The target is a DUF4276 family protein from an unclassified Nitrospira.

Target sequence: MSYKAIYLLLEGDDDKRFADSVIVPRLEHTYQEVKIVKYAQMKNEKFVAYITSIRGMGAEYIILADIDGEPCVTRKKQRIVQTYKSAEIEKVIVVRREIESWYLAGLNAETCKKLKVTLGNDTEVIAKEHFDELIPRAFLNRTDFLVEILRCYAVSSALTKSKSFQYMCSRLGIV

Starting nanobody, numbered sequentially rather than by an antibody scheme: QVQLVESGGGLVQPGRSLRLSCAASGYTGIFLIMAWYRQAPGKQRELVASIFLNGYKDYADSVKGRFTISRDNGKNTVYLQMNSLKPEDTAVYYCNVDDEDYWGQGTQVTVSS

Structure prediction before any mutation:
Amino acid sequence: MSYKAIYLLLEGDDDKRFADSVIVPRLEHTYQEVKIVKYAQMKNEKFVAYITSIRGMGAEYIILADIDGEPCVTRKKQRIVQTYKSAEIEKVIVVRREIESWYLAGLNAETCKKLKVTLGNDTEVIAKEHFDELIPRAFLNRTDFLVEILRCYAVSSALTKSKSFQYMCSRLGIV
Amino acid sequence: QVQLVESGGGLVQPGRSLRLSCAASGYTGIFLIMAWYRQAPGKQRELVASIFLNGYKDYADSVKGRFTISRDNGKNTVYLQMNSLKPEDTAVYYCNVDDEDYWGQGTQVTVSS
């Protein structure tokens, strides 16, 4: 039986926290190892070495990237592979718009009421500057809110409130 | 379970050389990254060198040009060639694989006249 590992190549701490709570547990049935690499603070050549080495060992990987003002998902994927020469475009998964939209997508109606958060049916329309306005007064800082969202997280809600999250789940065989 | 066994340390005079080796056993796969760290008394463990499966190498500034990291994937073994040793290189040297929080006993390197 072949050893089966997947590497989740994520930008930063908020992405890792999300993945540790929501993504990793749902991949442990398929993969013997799920590994996270944070790349935003890496030199490009080091991240290219990570990707090249992962490919050389025959492991699976994805690169998770925020859209960052690019006009579309396709353009963002092209930017990623232009920056990181060893990256394969089909391994890039784009978050619309920021990772916070995937956090918020996990709040169902019951949890929104409990936390006193007002959300629509599509969290991908929420820009970063508007996220801070959504933080309930009961939370002293942004991180405490994000952690509480993960404690209450409902994947079924996220599948309906974020198409990019739904795409990620489809690509990884989640749900 | 992976076992890490470091060897090759010792007491040497400044300017001399040592070659460290570390065998990883209890694992039949290939490690993405193999690395050497060191810890001097009263200091935190610091990265000395790392080597990726594709051959990319990274060195701490304090050892560049003096130390060379290499690996033998067939034996799951990592080496550190330490040339032009200085007293400030005195430390316990540990190997590491895939950035896991798992450590062996290390090997003592002491550089003193």

All structures and outcomes here are computed rather than measured, and real binding may differ.

## Variant 1: G29F and N54S

Binder G29, in CDR1, has no steady target contact, while N54, in CDR2, touches target A49 and T52 and hydrogen-bonds to S53. Consider G29F with N54S. Does the pair raise, lower, or preserve binding?

Prediction: It raises modelled binding, and both replacements carry forward. F29 makes no lasting contact either, and the shorter S54 gives up A49 but keeps T52 and the hydrogen bonds. These contacts do not explain the gain, and neither replacement can be credited alone.

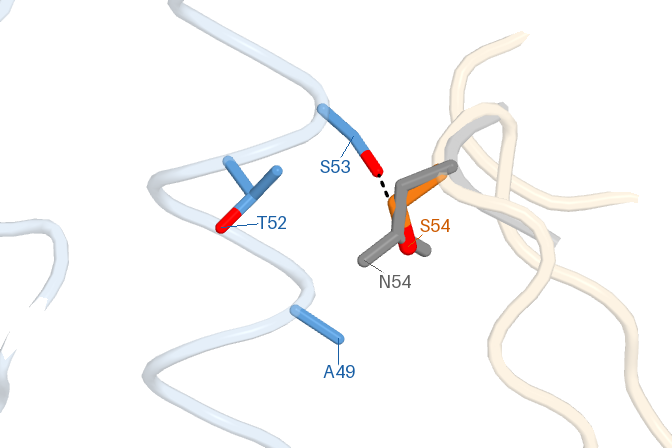
N54S beside target A49, T52 and S53, with the old side chain gray, the new one orange and target residues blue. Dashes in these pictures mark polar contacts in a single prediction; the text counts only contacts that most of the models share.

## Variant 2: S54D and E100L

Binder S54 touches target T52 and hydrogen-bonds to S53. E100, in CDR3, forms a salt bridge with target K35 near the like-charged E33. Is the S54D, E100L variant predicted to bind more strongly?

Prediction: No, it is expected to bind more weakly. D54 reaches A49 but keeps only the backbone hydrogen bond to S53. L100 makes no steady contact, and binder D98 pairs with K35 instead. The missing hydrogen bond may matter, though either replacement could be responsible.

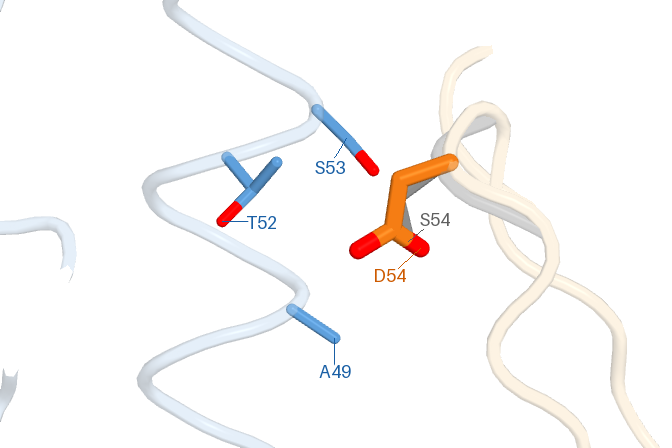
S54D beside target A49, T52 and S53.

## Variant 3: F52N and L53I

In the binder's CDR2, F52 lies against target K46, A49 and Y50, and L53 against target S53 and M57. Is F52N with L53I an upgrade?

Prediction: No, a large downgrade. The binder cannot be placed reliably, so its new contacts are unknown. Trading a phenyl ring for a small polar amide plausibly removes nonpolar packing, although L53I may contribute.

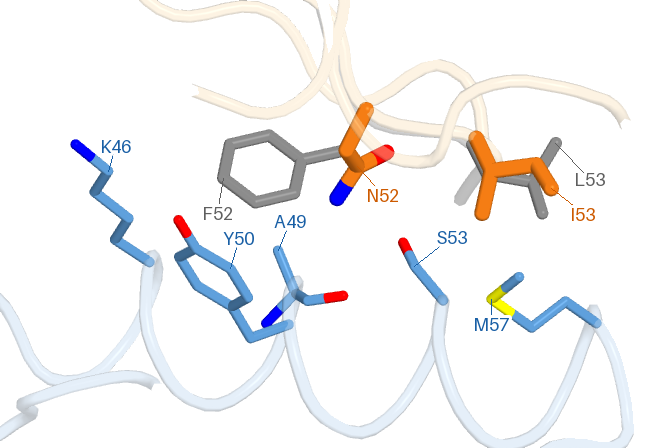
F52N and L53I laid onto the earlier design's pose, with target K46, A49, Y50, S53 and M57.

## Variant 4: F52Y

F52Y adds a hydroxyl to the binder ring that meets target K46, A49 and Y50. In your view, does it make the binder stick better?

Prediction: No, it makes computed binding far worse. Y52 keeps A49 and Y50 but loses K46, and binder D99 no longer hydrogen-bonds to Y50. The site seems to tolerate a polar ring tip poorly, perhaps for lack of room or a bonding partner.

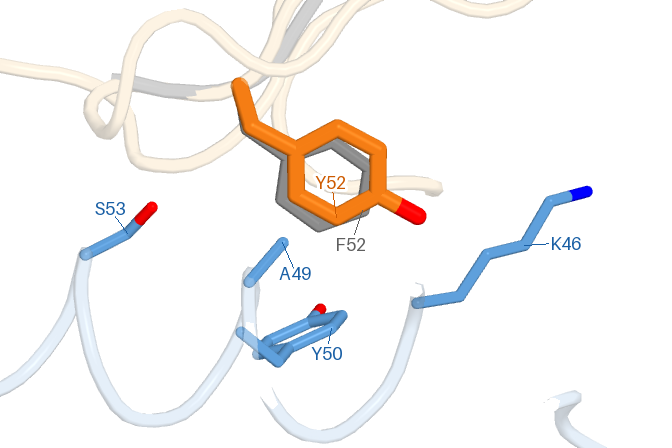
F52Y with target K46, A49, Y50 and S53.

## Variant 5: L32I and S54L

Binder L32, in CDR1, nestles among target Y7, Y50, S53 and I54, while binder S54 touches T52 and hydrogen-bonds to S53. How does L32I with S54L compare with the running best?

Prediction: It probably underperforms. I32 keeps those neighbors and adds target M57, while L54 rests on T52 and S53 without either hydrogen bond. Binder Y56 also slips off target K46. These losses may outweigh new salt bridges from binder D98 and D99 to target K35 and K46, respectively.

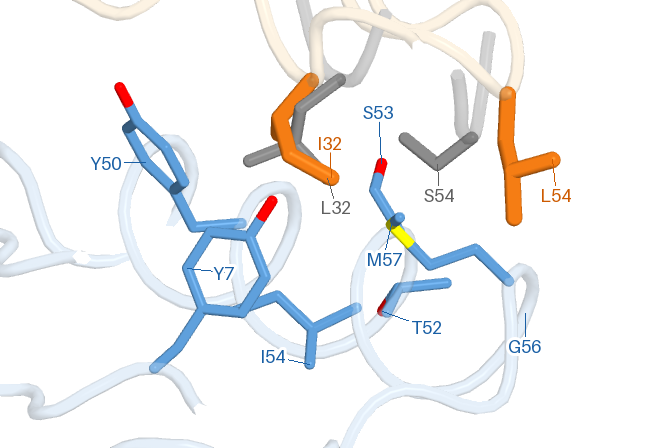
L32I and S54L with target Y7, Y50, T52, S53, I54, G56 and M57.

## Variant 6: L53Y

Binder L53 sits against target S53 and M57. Consider L53Y. Does it raise, lower, or preserve binding?

Prediction: It raises expected binding, and L53Y joins G29F and N54S in the running best. Y53 keeps both contacts and extends to target G56. Glycine leaves the helix backbone exposed, which probably suits a long, flat ring. The gain comes even though binder D99 loses its hydrogen bond to target Y50.

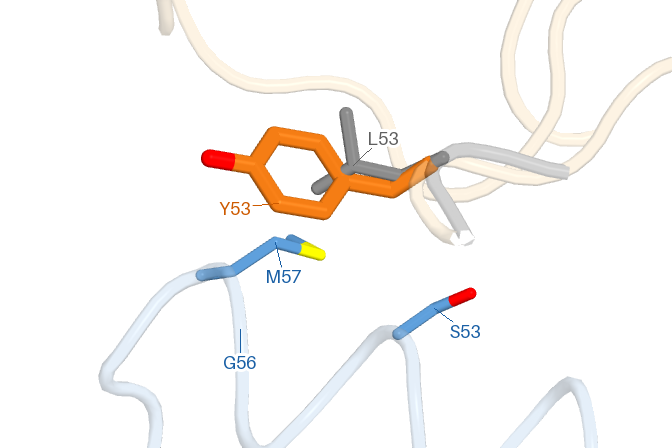
L53Y with target S53, G56 and M57.

## Variant 7: L32T and Y56V

Binder L32 now touches target Y7, Y50, S53, I54 and M57, while Y56, in CDR2, covers target E45, K46 and A49. Is the L32T, Y56V variant predicted to bind more strongly?

Prediction: No, its modelled binding is weaker. T32 hydrogen-bonds to Y7 but packs only against Y50, and V56 reaches only A49. Binder D99 gains polar links to K46 and Y50, which apparently cannot make up for the reduced packing.

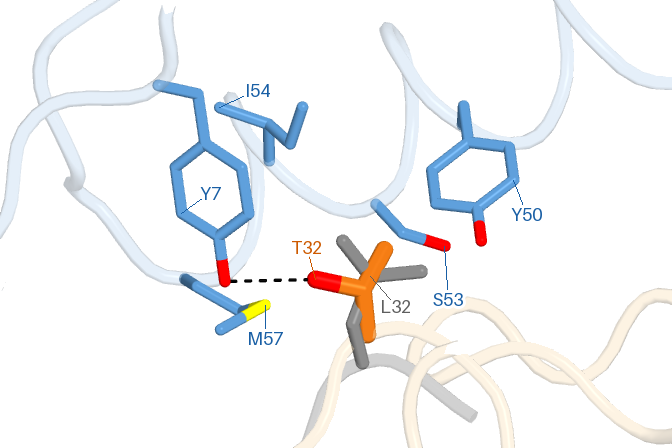
L32T with target Y7, Y50, S53, I54 and M57.

## Variant 8: L32P

L32P puts proline in place of the binder leucine contacting target Y7, Y50, S53, I54 and M57. Is it an upgrade?

Prediction: No, a downgrade. P32 loses S53 and I54, and binder I30 leaves M57, although binder F29 picks up target Y3 and A5. Proline probably reaches less deeply into this largely nonpolar patch, and its constrained backbone may reshape CDR1.

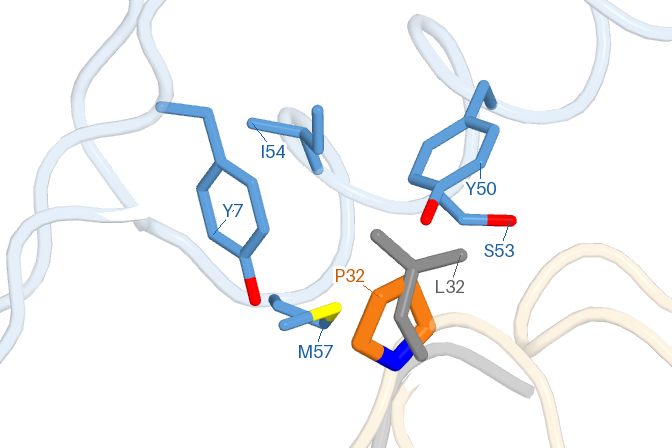
L32P with target Y7, Y50, S53, I54 and M57.

## Variant 9: F52I and Y53N

Binder F52 meets target K46, A49 and Y50, and binder Y53 spans target S53, G56 and M57. Would you expect F52I with Y53N to make the binder stick better?

Prediction: No, computed binding becomes much worse. I52 loses K46, and N53 offers just a hydrogen bond to S53. Neighboring binder S54 also loses T52 and its backbone hydrogen bond. Removing both rings likely leaves too little surface against the target helix.

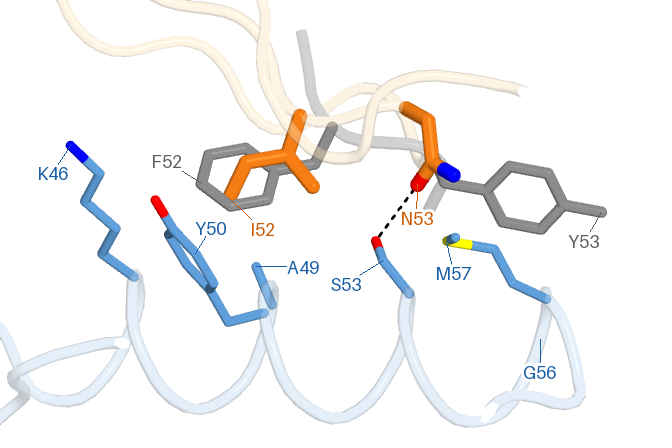
F52I and Y53N with target K46, A49, Y50, S53, G56 and M57.

## Variant 10: Y53I

Y53I substitutes a branched aliphatic side chain for the binder ring lying over target S53, G56 and M57. How does it fare against the running best?

Prediction: It probably underperforms by a wide margin. I53 retains S53 and M57 but misses G56, and binder I30 loses M57. Leucine also falls short of G56, suggesting that reach and shape count here beyond simple hydrophobicity.

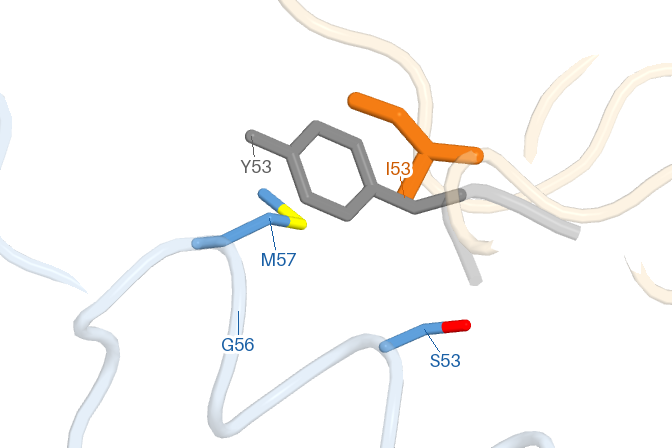
Y53I with target S53, G56 and M57.

## Variant 11: S54G and Y56N

Binder S54 touches target T52 and hydrogen-bonds to S53, while binder Y56 rests on E45, K46 and A49. Consider S54G with Y56N. Does the pair raise, lower, or preserve binding?

Prediction: It sharply lowers expected binding. Binder G54 only grazes S53, and N56 scarcely reaches A49. Binder F52 and Y53 also lose some of their contacts, so the smaller residues may unsettle the seating of CDR2 as a whole.

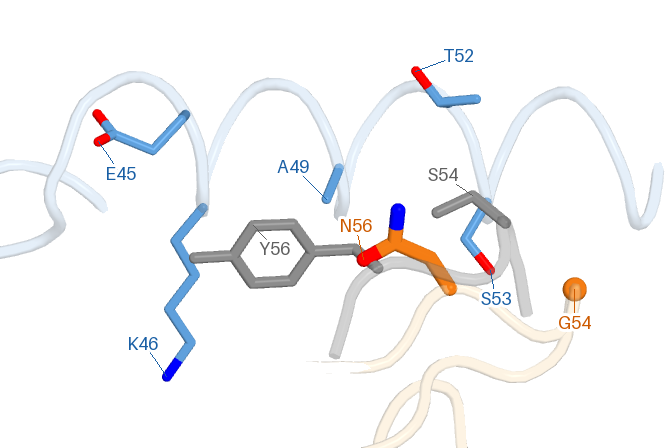
S54G and Y56N with target E45, K46, A49, T52 and S53.

## Variant 12: Y56H

Binder Y56 lies across target E45, K46 and A49. Is the Y56H variant predicted to bind more strongly?

Prediction: No, it is expected to bind far more weakly. H56 keeps E45 and A49 but loses K46. This single replacement shows that position 56 matters in its own right, perhaps because tyrosine covers the lysine's hydrocarbon stem better than a smaller, more polar ring can.

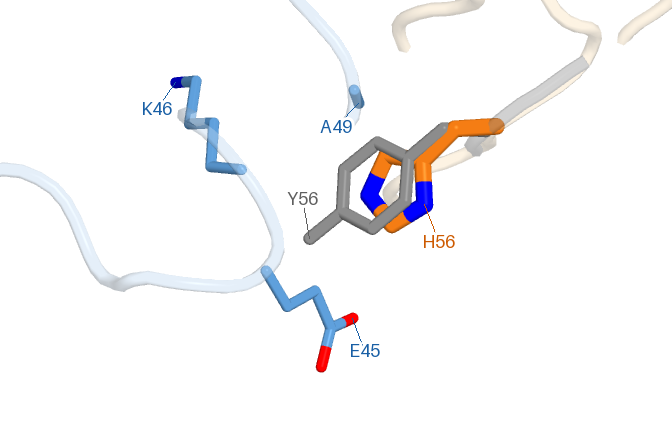
Y56H with target E45, K46 and A49.

## Variant 13: I30V and L32G

In the binder's CDR1, I30 touches target M57, and L32 contacts target Y7, Y50, S53, I54 and M57. Is I30V with L32G an upgrade?

Prediction: No, a steep downgrade. V30 still meets M57, but G32 merely brushes Y7, S53 and M57. Binder S54 and Y56 lose T52 and K46, respectively. The gap left by leucine is the likelier cause, though the replacements are not tested separately.

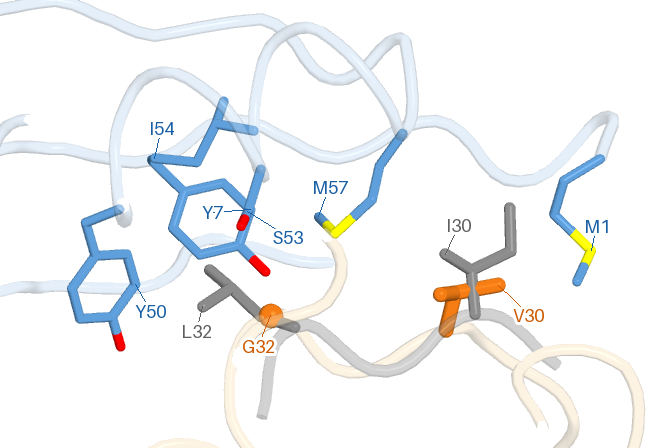
I30V and L32G with target M1, Y7, Y50, S53, I54 and M57.

## Variant 14: I33V and Y56A

Binder I33, in CDR1, leans on target Y50, and binder Y56 on E45, K46 and A49. In your judgment, does I33V with Y56A help the binder stick?

Prediction: No, modelled binding is far worse. No dependable arrangement of the complex emerges, so there are no new contacts to interpret. Harm from losing the tyrosine ring would fit the other variants at position 56, but I33V could add to it.

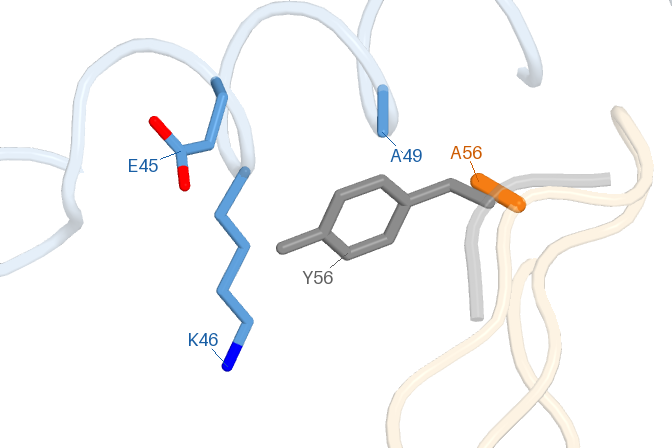
Y56A with target E45, K46 and A49.

## Variant 15: F29Y and D58E

In the running best, neither binder F29 in CDR1 nor D58 in CDR2 holds a steady target contact. How does F29Y with D58E compare?

Prediction: It probably outperforms the running best, and both replacements are kept. Y29 still has no lasting contact, while E58 lies against target K46 and forms a salt bridge with it. D58 makes that bridge in the starting design, so glutamate's extra methylene may make it easier to maintain. A contribution from F29Y cannot be excluded.

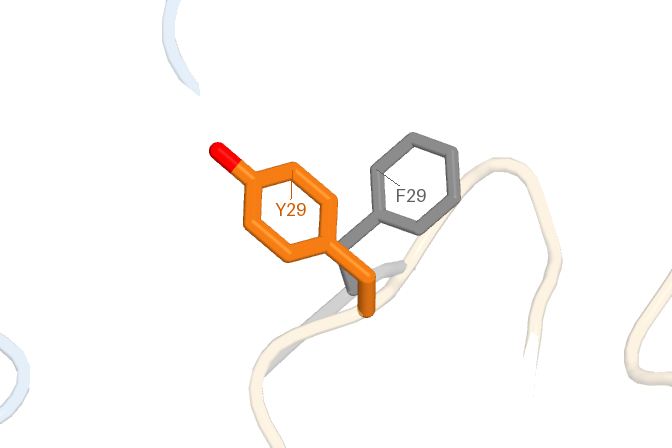
F29Y, with no target residue close enough to be drawn.

## What the predictions favor

The overall best is variant 15, which carries G29Y, L53Y, N54S and D58E relative to the start. It is predicted to be far better than the starting design, with a confidently modelled interface.

Final sequence: QVQLVESGGGLVQPGRSLRLSCAASGYTYIFLIMAWYRQAPGKQRELVASIFYSGYKEYADSVKGRFTISRDNGKNTVYLQMNSLKPEDTAVYYCNVDDEDYWGQGTQVTVSS

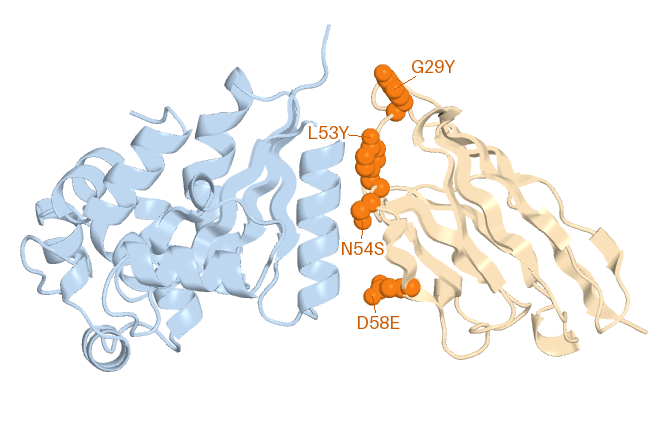
The whole final complex, with the target pale blue, the binder pale orange and side chains that differ from the start as orange spheres.

The predictions favor a binder that covers the target's helical face from E45 to M57 with CDR1 and CDR2. In CDR1, leucine suits position 32, reaching target Y7, Y50, S53, I54 and M57, with nonpolar I30 and I33 alongside. In CDR2, three rings are preferred: F52 against target K46, A49 and Y50; Y53 over S53, G56 and M57, with a hydrogen bond to the G56 backbone in the final model; and Y56 across E45, K46 and A49.

A small hydrogen-bonding serine at binder position 54 and a glutamate at 58 facing target K46 also appear suitable, though that evidence comes from paired replacements. Position 29 has no clear interface role.

The predictions disfavor shrinking the three rings, adding a hydroxyl to F52, or shortening L32, and variants that give up hydrogen bonds at position 54 also fare worse. New polar contacts from CDR3 do not appear to compensate for lost packing along the helix.